Designing a nanobody against a Theileria orientalis protein

The target is a ribosomal protein/NADH dehydrogenase domain-containing protein from Theileria orientalis.

Target sequence: MIHPRRLDRIIHASPLSLKYISKVTLRFSNENKLAKSFVRDYFPLMAHENPHIQFHNKCVENKPEHCVIHLEDGSSRVFNLRFYLYPQQLMQRILDLNDD

Starting nanobody, numbered sequentially along the chain: QVQLQESGGGLVQPGGSLRLSCSASGSISDFIIMGWYRQALGKQRELVANIDEDGITYYIDSVKGRFTISRDNAKNMVYLQMNSLKPEDTAVYFCNAKRVSGNPRLADYNYWGQGTQVTVSS

Predicted complex (target, then binder):
Amino acid sequence: MIHPRRLDRIIHASPLSLKYISKVTLRFSNENKLAKSFVRDYFPLMAHENPHIQFHNKCVENKPEHCVIHLEDGSSRVFNLRFYLYPQQLMQRILDLNDD
Amino acid sequence: QVQLQESGGGLVQPGGSLRLSCSASGSISDFIIMGWYRQALGKQRELVANIDEDGITYYIDSVKGRFTISRDNAKNMVYLQMNSLKPEDTAVYFCNAKRVSGNPRLADYNYWGQGTQVTVSS
């Protein structure tokens, strides 16, 4: 797992290309500070370089909190938000999908 | 532990129709993505269609306009209506569902059915 400071440096140092992604959806409770921070900070960063991506978030209760990444080929990946302490960790998982 | 079971496969003439069903042994309300894959003899398994928790669908180009995926959370069912079937649709069809993983060593958690054979032949 890349250290959060290193990931931030990588993102800001080079163009962020997410052409493989078509939609990003977060579903989280009102109490999830990580998810709120990700929406506030990372949705705009991703959207700036990638106008083709649709972004959605919803409040959910009594369900596992998650992020779904929809790829341009129609496939998807589902990330469980409880495994992340920092929003940068979620972003790294999303970046790792490009290596597929 | 949820198990998926496909049904509705069989032999059909070109131009015919089949409706595949996928029955879950437990609730599907927390499945994030559900879908159908197929594997023809000697080929890799490929996505056919999926449907997310908002009801948004995706289809590969070769089935667009002919196949329709739907899900019924109340009945714990996913369906694939297949119309205007062609010989190239011949394959074993698998139901797939994705849930968040409770194990940090796994990516998302995938459930697969055992498959149902669809054969399109005159």
């Amino acid at each position: 797992m890349i250290h959060p400071r290193r990931l931030d440096r990588i993102i800001h140092a080079s163009p962020l290309s997410l052409k493989y992604i078509s939609k990003v959806t977060l579903r989280f409770s009102n109490e999830n500070k990580l998810a709120k921070s990700f929406v506030r900070d990372y949705f705009p960063l991703m959207a700036h370089e990638n106008p083709h991506i649709q972004f959605h978030n919803k409040c959910v209760e009594n369900k596992p909190e998650h992020c779904v990444i929809h790829l341009e080929d129609g496939s998807s990946r589902v990330f469980n938000l409880r495994f992340y302490l920092y929003p940068q960790q979620l972003m790294q998982r999303i970046l790792d999908l490009n290596d597929d | 532990q949820v198990q998926l079971q496909e049904s509705g496969g069989g032999l059909v003439q070109p131009g015919g129709s089949l409706r595949l069903s996928c029955s879950a042994s437990g609730s599907i309300s927390d499945f994030i993505i559900m879908g159908w894959y197929r594997q023809a003899l000697g080929k890799q398994r490929e996505l056919v269609a999926n449907i997310d928790e908002d009801g948004i669908t995706y289809y590969i180009d070769s089935v667009k306009g002919r196949f329709t995926i739907s899900r019924d959370n109340a009945k714990n069912m996913v369906y694939l209506q297949m119309n205007s079937l062609k010989p190239e649709d011949t394959a074993v069809y698998f139901c797939n569902a994705k849930r968040v993983s409770g194990n940090p060593r796994l990516a998302d958690y995938n459930y697969w059915g055992q498959g149902t054979q669809v054969t399109v032949s005159s």

Every structure and every change in binding described here is a computed prediction, not a measurement.

We begin with threonine in place of Arg99, in the nanobody's CDR3 loop. This variant is predicted to bind more tightly and becomes the parent sequence. Neither residue holds a steady contact with the target, but the binder's Ala107 now settles against target Arg77, so the benefit may be indirect.

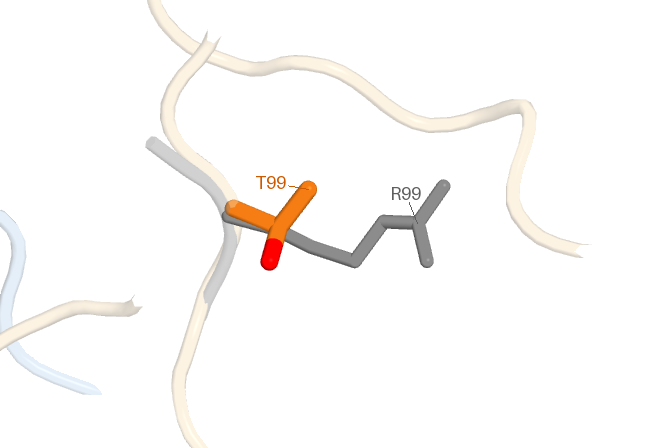
Threonine in place of Arg99, with no target residue near enough to draw; close-ups show old side chains gray, new ones orange and target residues blue. Throughout, dashed lines are the polar contacts of just the one model drawn; the text counts only contacts that most of the models share.

Next door, serine in place of Val100 brings a large predicted loss, and we keep the parent. Valine lies against the target's Pro64, His66 and Asn80, while the serine variant has no reliable placement. A small polar side chain probably cannot replace that hydrophobic packing.

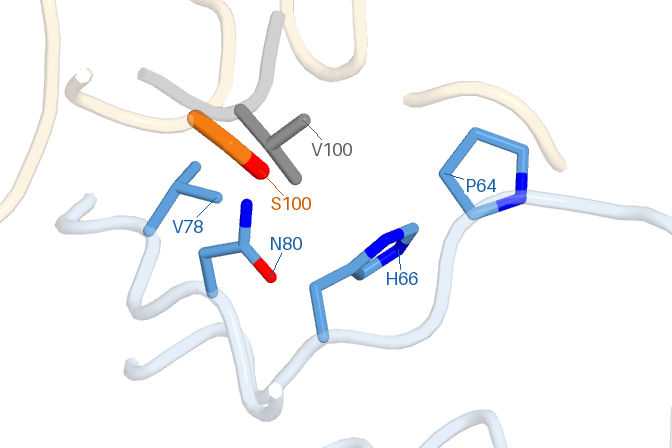
Serine in place of Val100, with target Pro64, His66, Val78 and Asn80.

Now take tyrosine in place of Asp54 in CDR2, with leucine in place of Gly102 and valine in place of Asp108 in CDR3. The variant is predicted to bind far more weakly and is dropped. In the parent, Asp54 forms salt bridges with target Arg27 and Lys58, Gly102 grazes Phe83, and Asp108 hydrogen-bonds to the backbone of Val78. Removing the acids may be why no convincing complex emerges, but we cannot separate the three mutations.

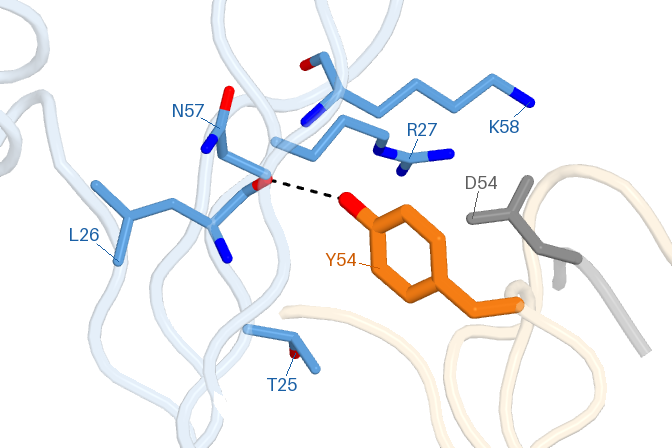
Tyrosine in place of Asp54, with target Thr25, Leu26, Arg27, Asn57 and Lys58.

With asparagine in place of Glu53, in CDR2, we get a predicted loss, so glutamate stays. It hydrogen-bonds to target His66, whereas asparagine only brushes Arg27. The shorter, neutral side chain seems to lack the reach and charge this basic patch calls for.

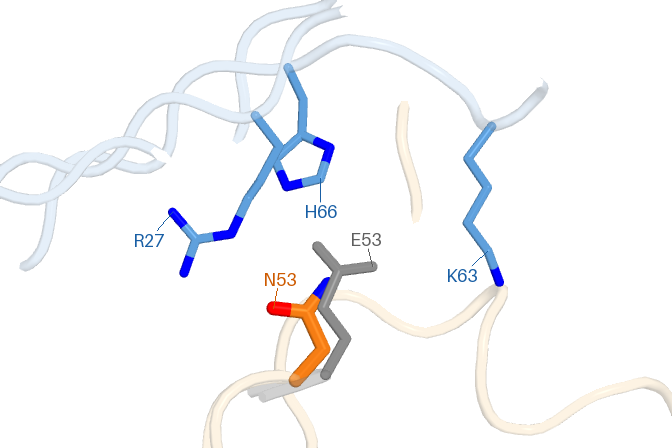
Asparagine in place of Glu53, with target Arg27, Lys63 and His66.

Glycine in place of Ile32 in CDR1, together with tryptophan in place of Tyr58 in CDR2, is predicted to bind much more weakly and is set aside. In the parent, Ile32 rests on target His66 and Val78, and Tyr58 on Gly74. The variant's position on the target is uncertain. Glycine strips away a hydrophobic side chain, a plausible cause, though this pair cannot tell us either mutation's share.

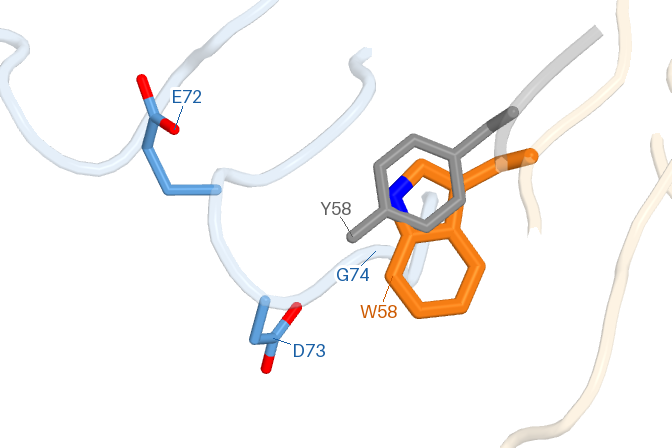
Tryptophan in place of Tyr58, with target Glu72, Asp73 and Gly74.

Tyrosine in place of Arg105, in CDR3, leaves predicted binding essentially unchanged, and the parent stands. Neither side chain engages the target consistently, which fits an indifferent position.

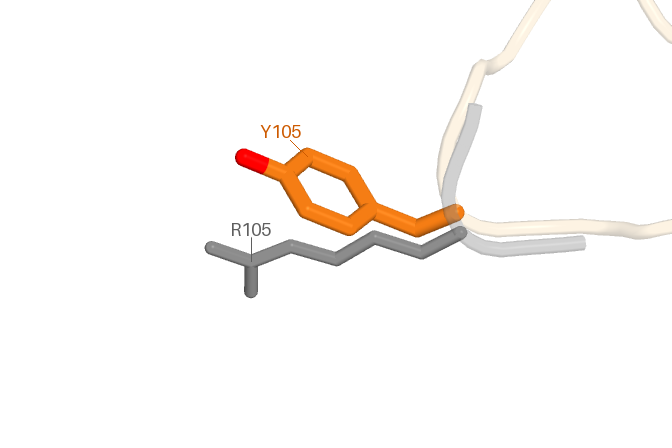
Tyrosine in place of Arg105, with no target residue near enough to draw.

We next pair asparagine in place of Tyr58 with tryptophan in place of Pro104 in CDR3. The result is a predicted loss, and neither is kept. Asparagine trades the ring's packing on target Gly74 for a hydrogen bond to its backbone, and tryptophan leans on Phe83, as proline did. The binder's Glu53 also loses its hydrogen bond to target His66. A new bond apparently need not repay what is given up.

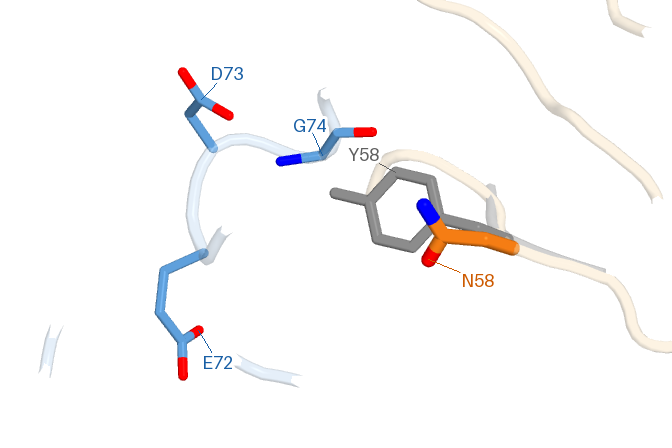
Asparagine in place of Tyr58, with target Glu72, Asp73 and Gly74.

Threonine in place of Ile32, on its own, gives a large predicted loss and is discarded. Isoleucine's packing on target His66 and Val78 gives way to a complex that cannot be modelled with confidence. Threonine is branched too, but smaller and polar. Taken with the glycine variant, this suggests the spot needs hydrophobic bulk.

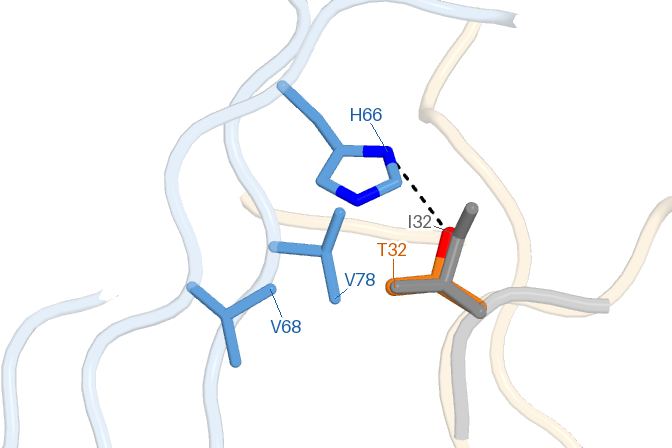
Threonine in place of Ile32, with target His66, Val68 and Val78.

Consider histidine in place of Asn50 in CDR2, with isoleucine in place of Ser101 in CDR3. This variant is predicted to bind far more weakly, and the parent remains. Asn50 lightly touches target Gly74, and Ser101 hydrogen-bonds through its backbone to Asn80. Either larger side chain might crowd the site, but without a dependable structure the cause stays open.

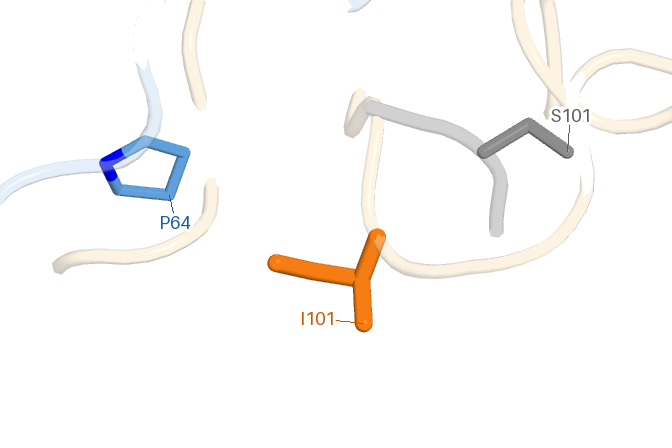
Isoleucine in place of Ser101, with target Pro64.

Glutamate in place of Asp30 and methionine in place of Ile33, both in CDR1, come together with glutamine in place of Tyr58. The predicted loss is large, and all three are dropped. In the parent, Asp30 sits against target Pro64, Ile33 skims Val68, His70, Ser76 and Val78, and Tyr58 covers Gly74. The variant finds no well-defined fit. Like the asparagine variant, it lacks an aromatic ring at 58, though the CDR1 mutations could matter as much.

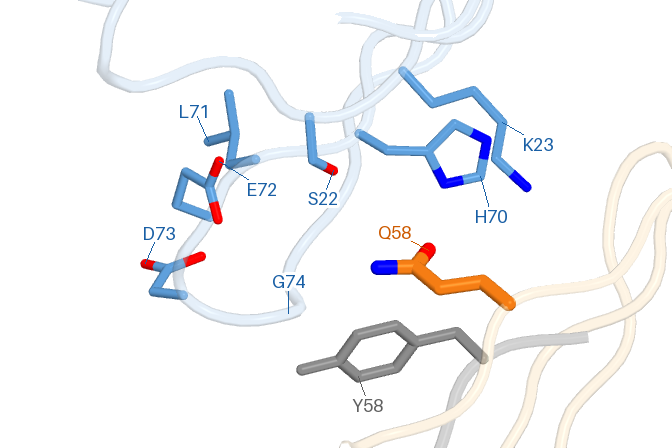
Glutamine in place of Tyr58, with target residues including Lys23, His70, Asp73 and Gly74.

Valine in place of Asp54, with tyrosine in place of Val100, is predicted to bind much more weakly and goes no further. No trustworthy arrangement is found. Valine cannot make aspartate's salt bridges to target Arg27 and Lys58, and tyrosine may be too big for the space by Pro64, His66 and Asn80. Either could be responsible.

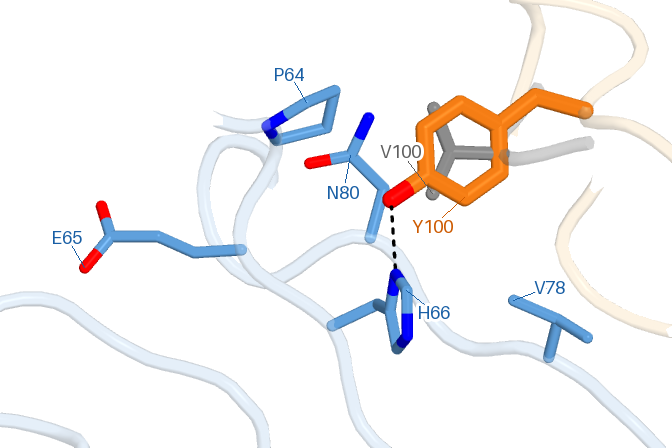
Tyrosine in place of Val100, with target Pro64, Glu65, His66, Val78 and Asn80.

Asparagine in place of Asp54, alone, produces a predicted loss, so aspartate stays. The salt bridges to target Arg27 and Lys58 give way to glancing contact with Thr25 and Lys58. Elsewhere, the binder's Asp30 pairs with target Arg27, Val100 shifts from Pro64 to Val78, and Ala107 leaves Arg77. Asparagine keeps roughly aspartate's shape, so the charge is probably what matters, in line with the tyrosine and valine variants.

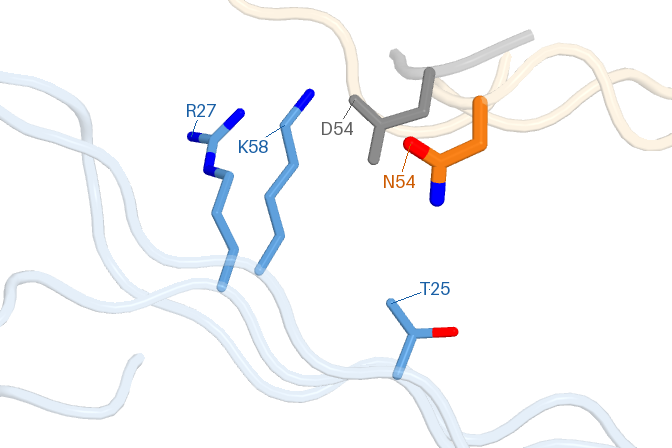
Asparagine in place of Asp54, with target Thr25, Arg27 and Lys58.

Back in CDR3, aspartate in place of Ala107 is predicted to bind more tightly and enters the parent sequence. Like alanine, it nestles against target Arg77 and Phe79, but it adds salt bridges to Arg77 and Arg93. The gain likely comes from meeting those positive charges while preserving the packing.

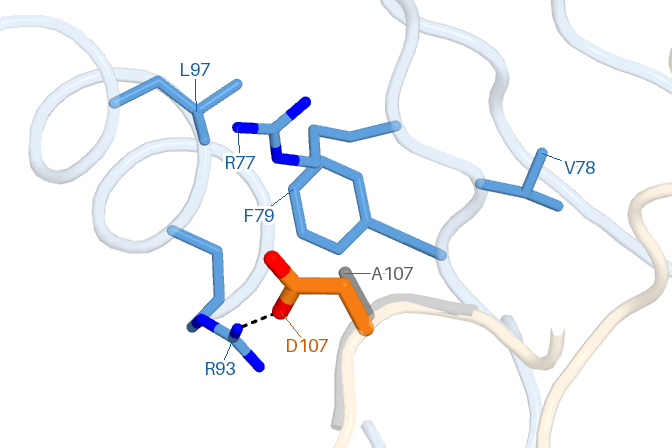
Aspartate in place of Ala107, with target Arg77, Val78, Phe79, Arg93 and Leu97.

Now we combine leucine in place of Met34 in CDR1, alanine in place of Thr57 in CDR2, and glutamate in place of Gly102. This yields a predicted gain, and all three carry forward. Positions 34 and 57 make no lasting contact with the target before or after. Glycine only grazed target Arg82 and Phe83, whereas glutamate forms a salt bridge with Arg82. That is the most visible explanation, though no variant tests it alone.

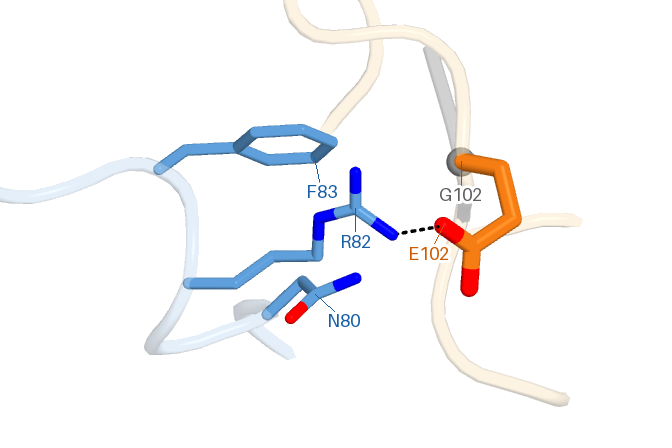
Glutamate in place of Gly102, with target Asn80, Arg82 and Phe83.

Isoleucine in place of Val100 makes no appreciable difference to predicted binding, so valine is retained. Both fit against target Pro64, His66 and Asn80. Set beside serine and tyrosine, this suggests the site suits a medium-sized, branched hydrophobic residue.

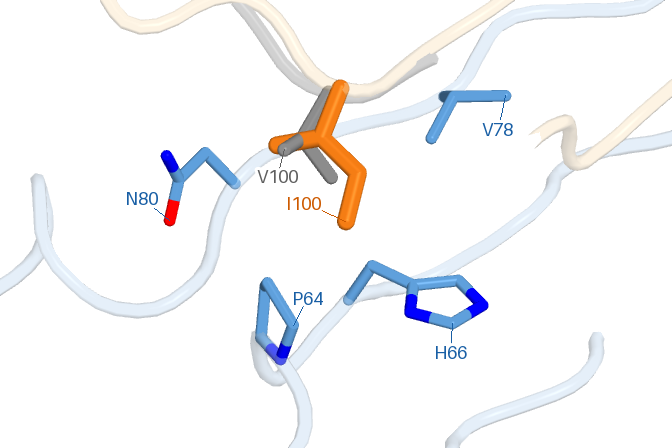
Isoleucine in place of Val100, with target Pro64, His66, Val78 and Asn80.

Tryptophan in place of Tyr58, together with tryptophan in place of Thr99, is predicted to bind more tightly, and both are adopted. Trp58 keeps the packing on target Asp73 and Gly74 but gives up tyrosine's hydrogen bond to the Asp73 backbone. Where Thr99 scarcely reached target Val78, Trp99 lies against Lys63 and Pro64. The binder's Asp30 gains packing and a backbone hydrogen bond with target Lys63, and Ile33 meets Ser76, while Val100 loses His66. Broader packing may explain the gain, but neither tryptophan can take sole credit. Since Trp58 is tolerated here, Gly32 looks the likelier cause of their earlier joint loss.

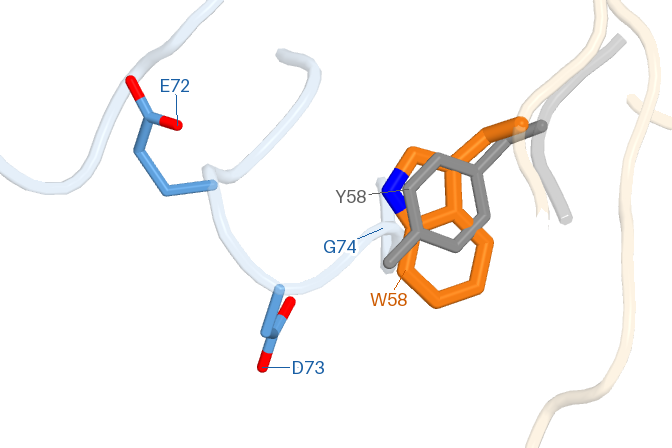
Tryptophan in place of Tyr58, with target Glu72, Asp73 and Gly74.

This is the best design overall. It carries Leu34, Ala57, Trp58, Trp99, Glu102 and Asp107, has a confidently modelled interface, and is predicted to bind far more tightly than the starting nanobody.

Final sequence: QVQLQESGGGLVQPGGSLRLSCSASGSISDFIILGWYRQALGKQRELVANIDEDGIAWYIDSVKGRFTISRDNAKNMVYLQMNSLKPEDTAVYFCNAKWVSENPRLDDYNYWGQGTQVTVSS

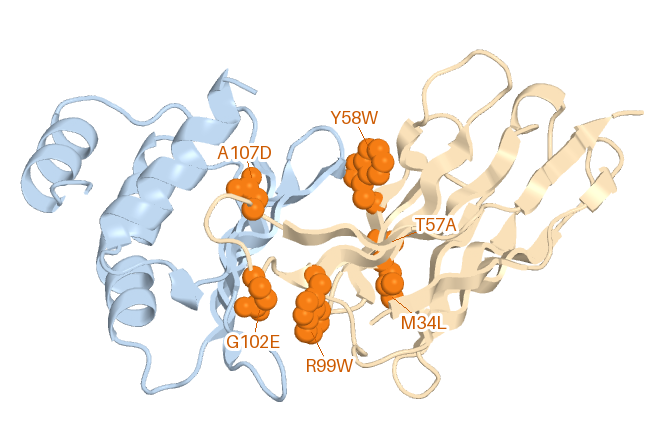
The final complex, with the target pale blue, the binder pale orange and side chains that differ from the start as orange spheres.

So what does this target want? The predictions favor acidic side chains facing its many basic residues. In CDR2, Asp52 pairs with target Lys23, Glu53 with Arg27 and Lys63, and Asp54 with Arg27 and Lys58. In CDR3, Glu102 meets target Arg82, and Asp107 meets Arg77 and Arg93. Single mutations support the acids at 53, 54 and 107 most directly.

Between those charges, the predictions favor well-fitted hydrophobic packing: isoleucine at binder position 32 against target His66 and Val78, and valine or isoleucine at 100 by Pro64 and Asn80. With less certainty, they favor an aromatic ring at 58 over target Asp73 and Gly74, and tryptophan at 99 by Lys63 and Pro64. The binder's Asn50, Ser101 and Asp108 supply hydrogen bonds along the target's strand from Gly74 to Asn80 and look worth preserving, though they were changed only in combinations. Above all, the predictions argue against neutralizing 53 or 54, and against small, polar side chains at 32 or 100.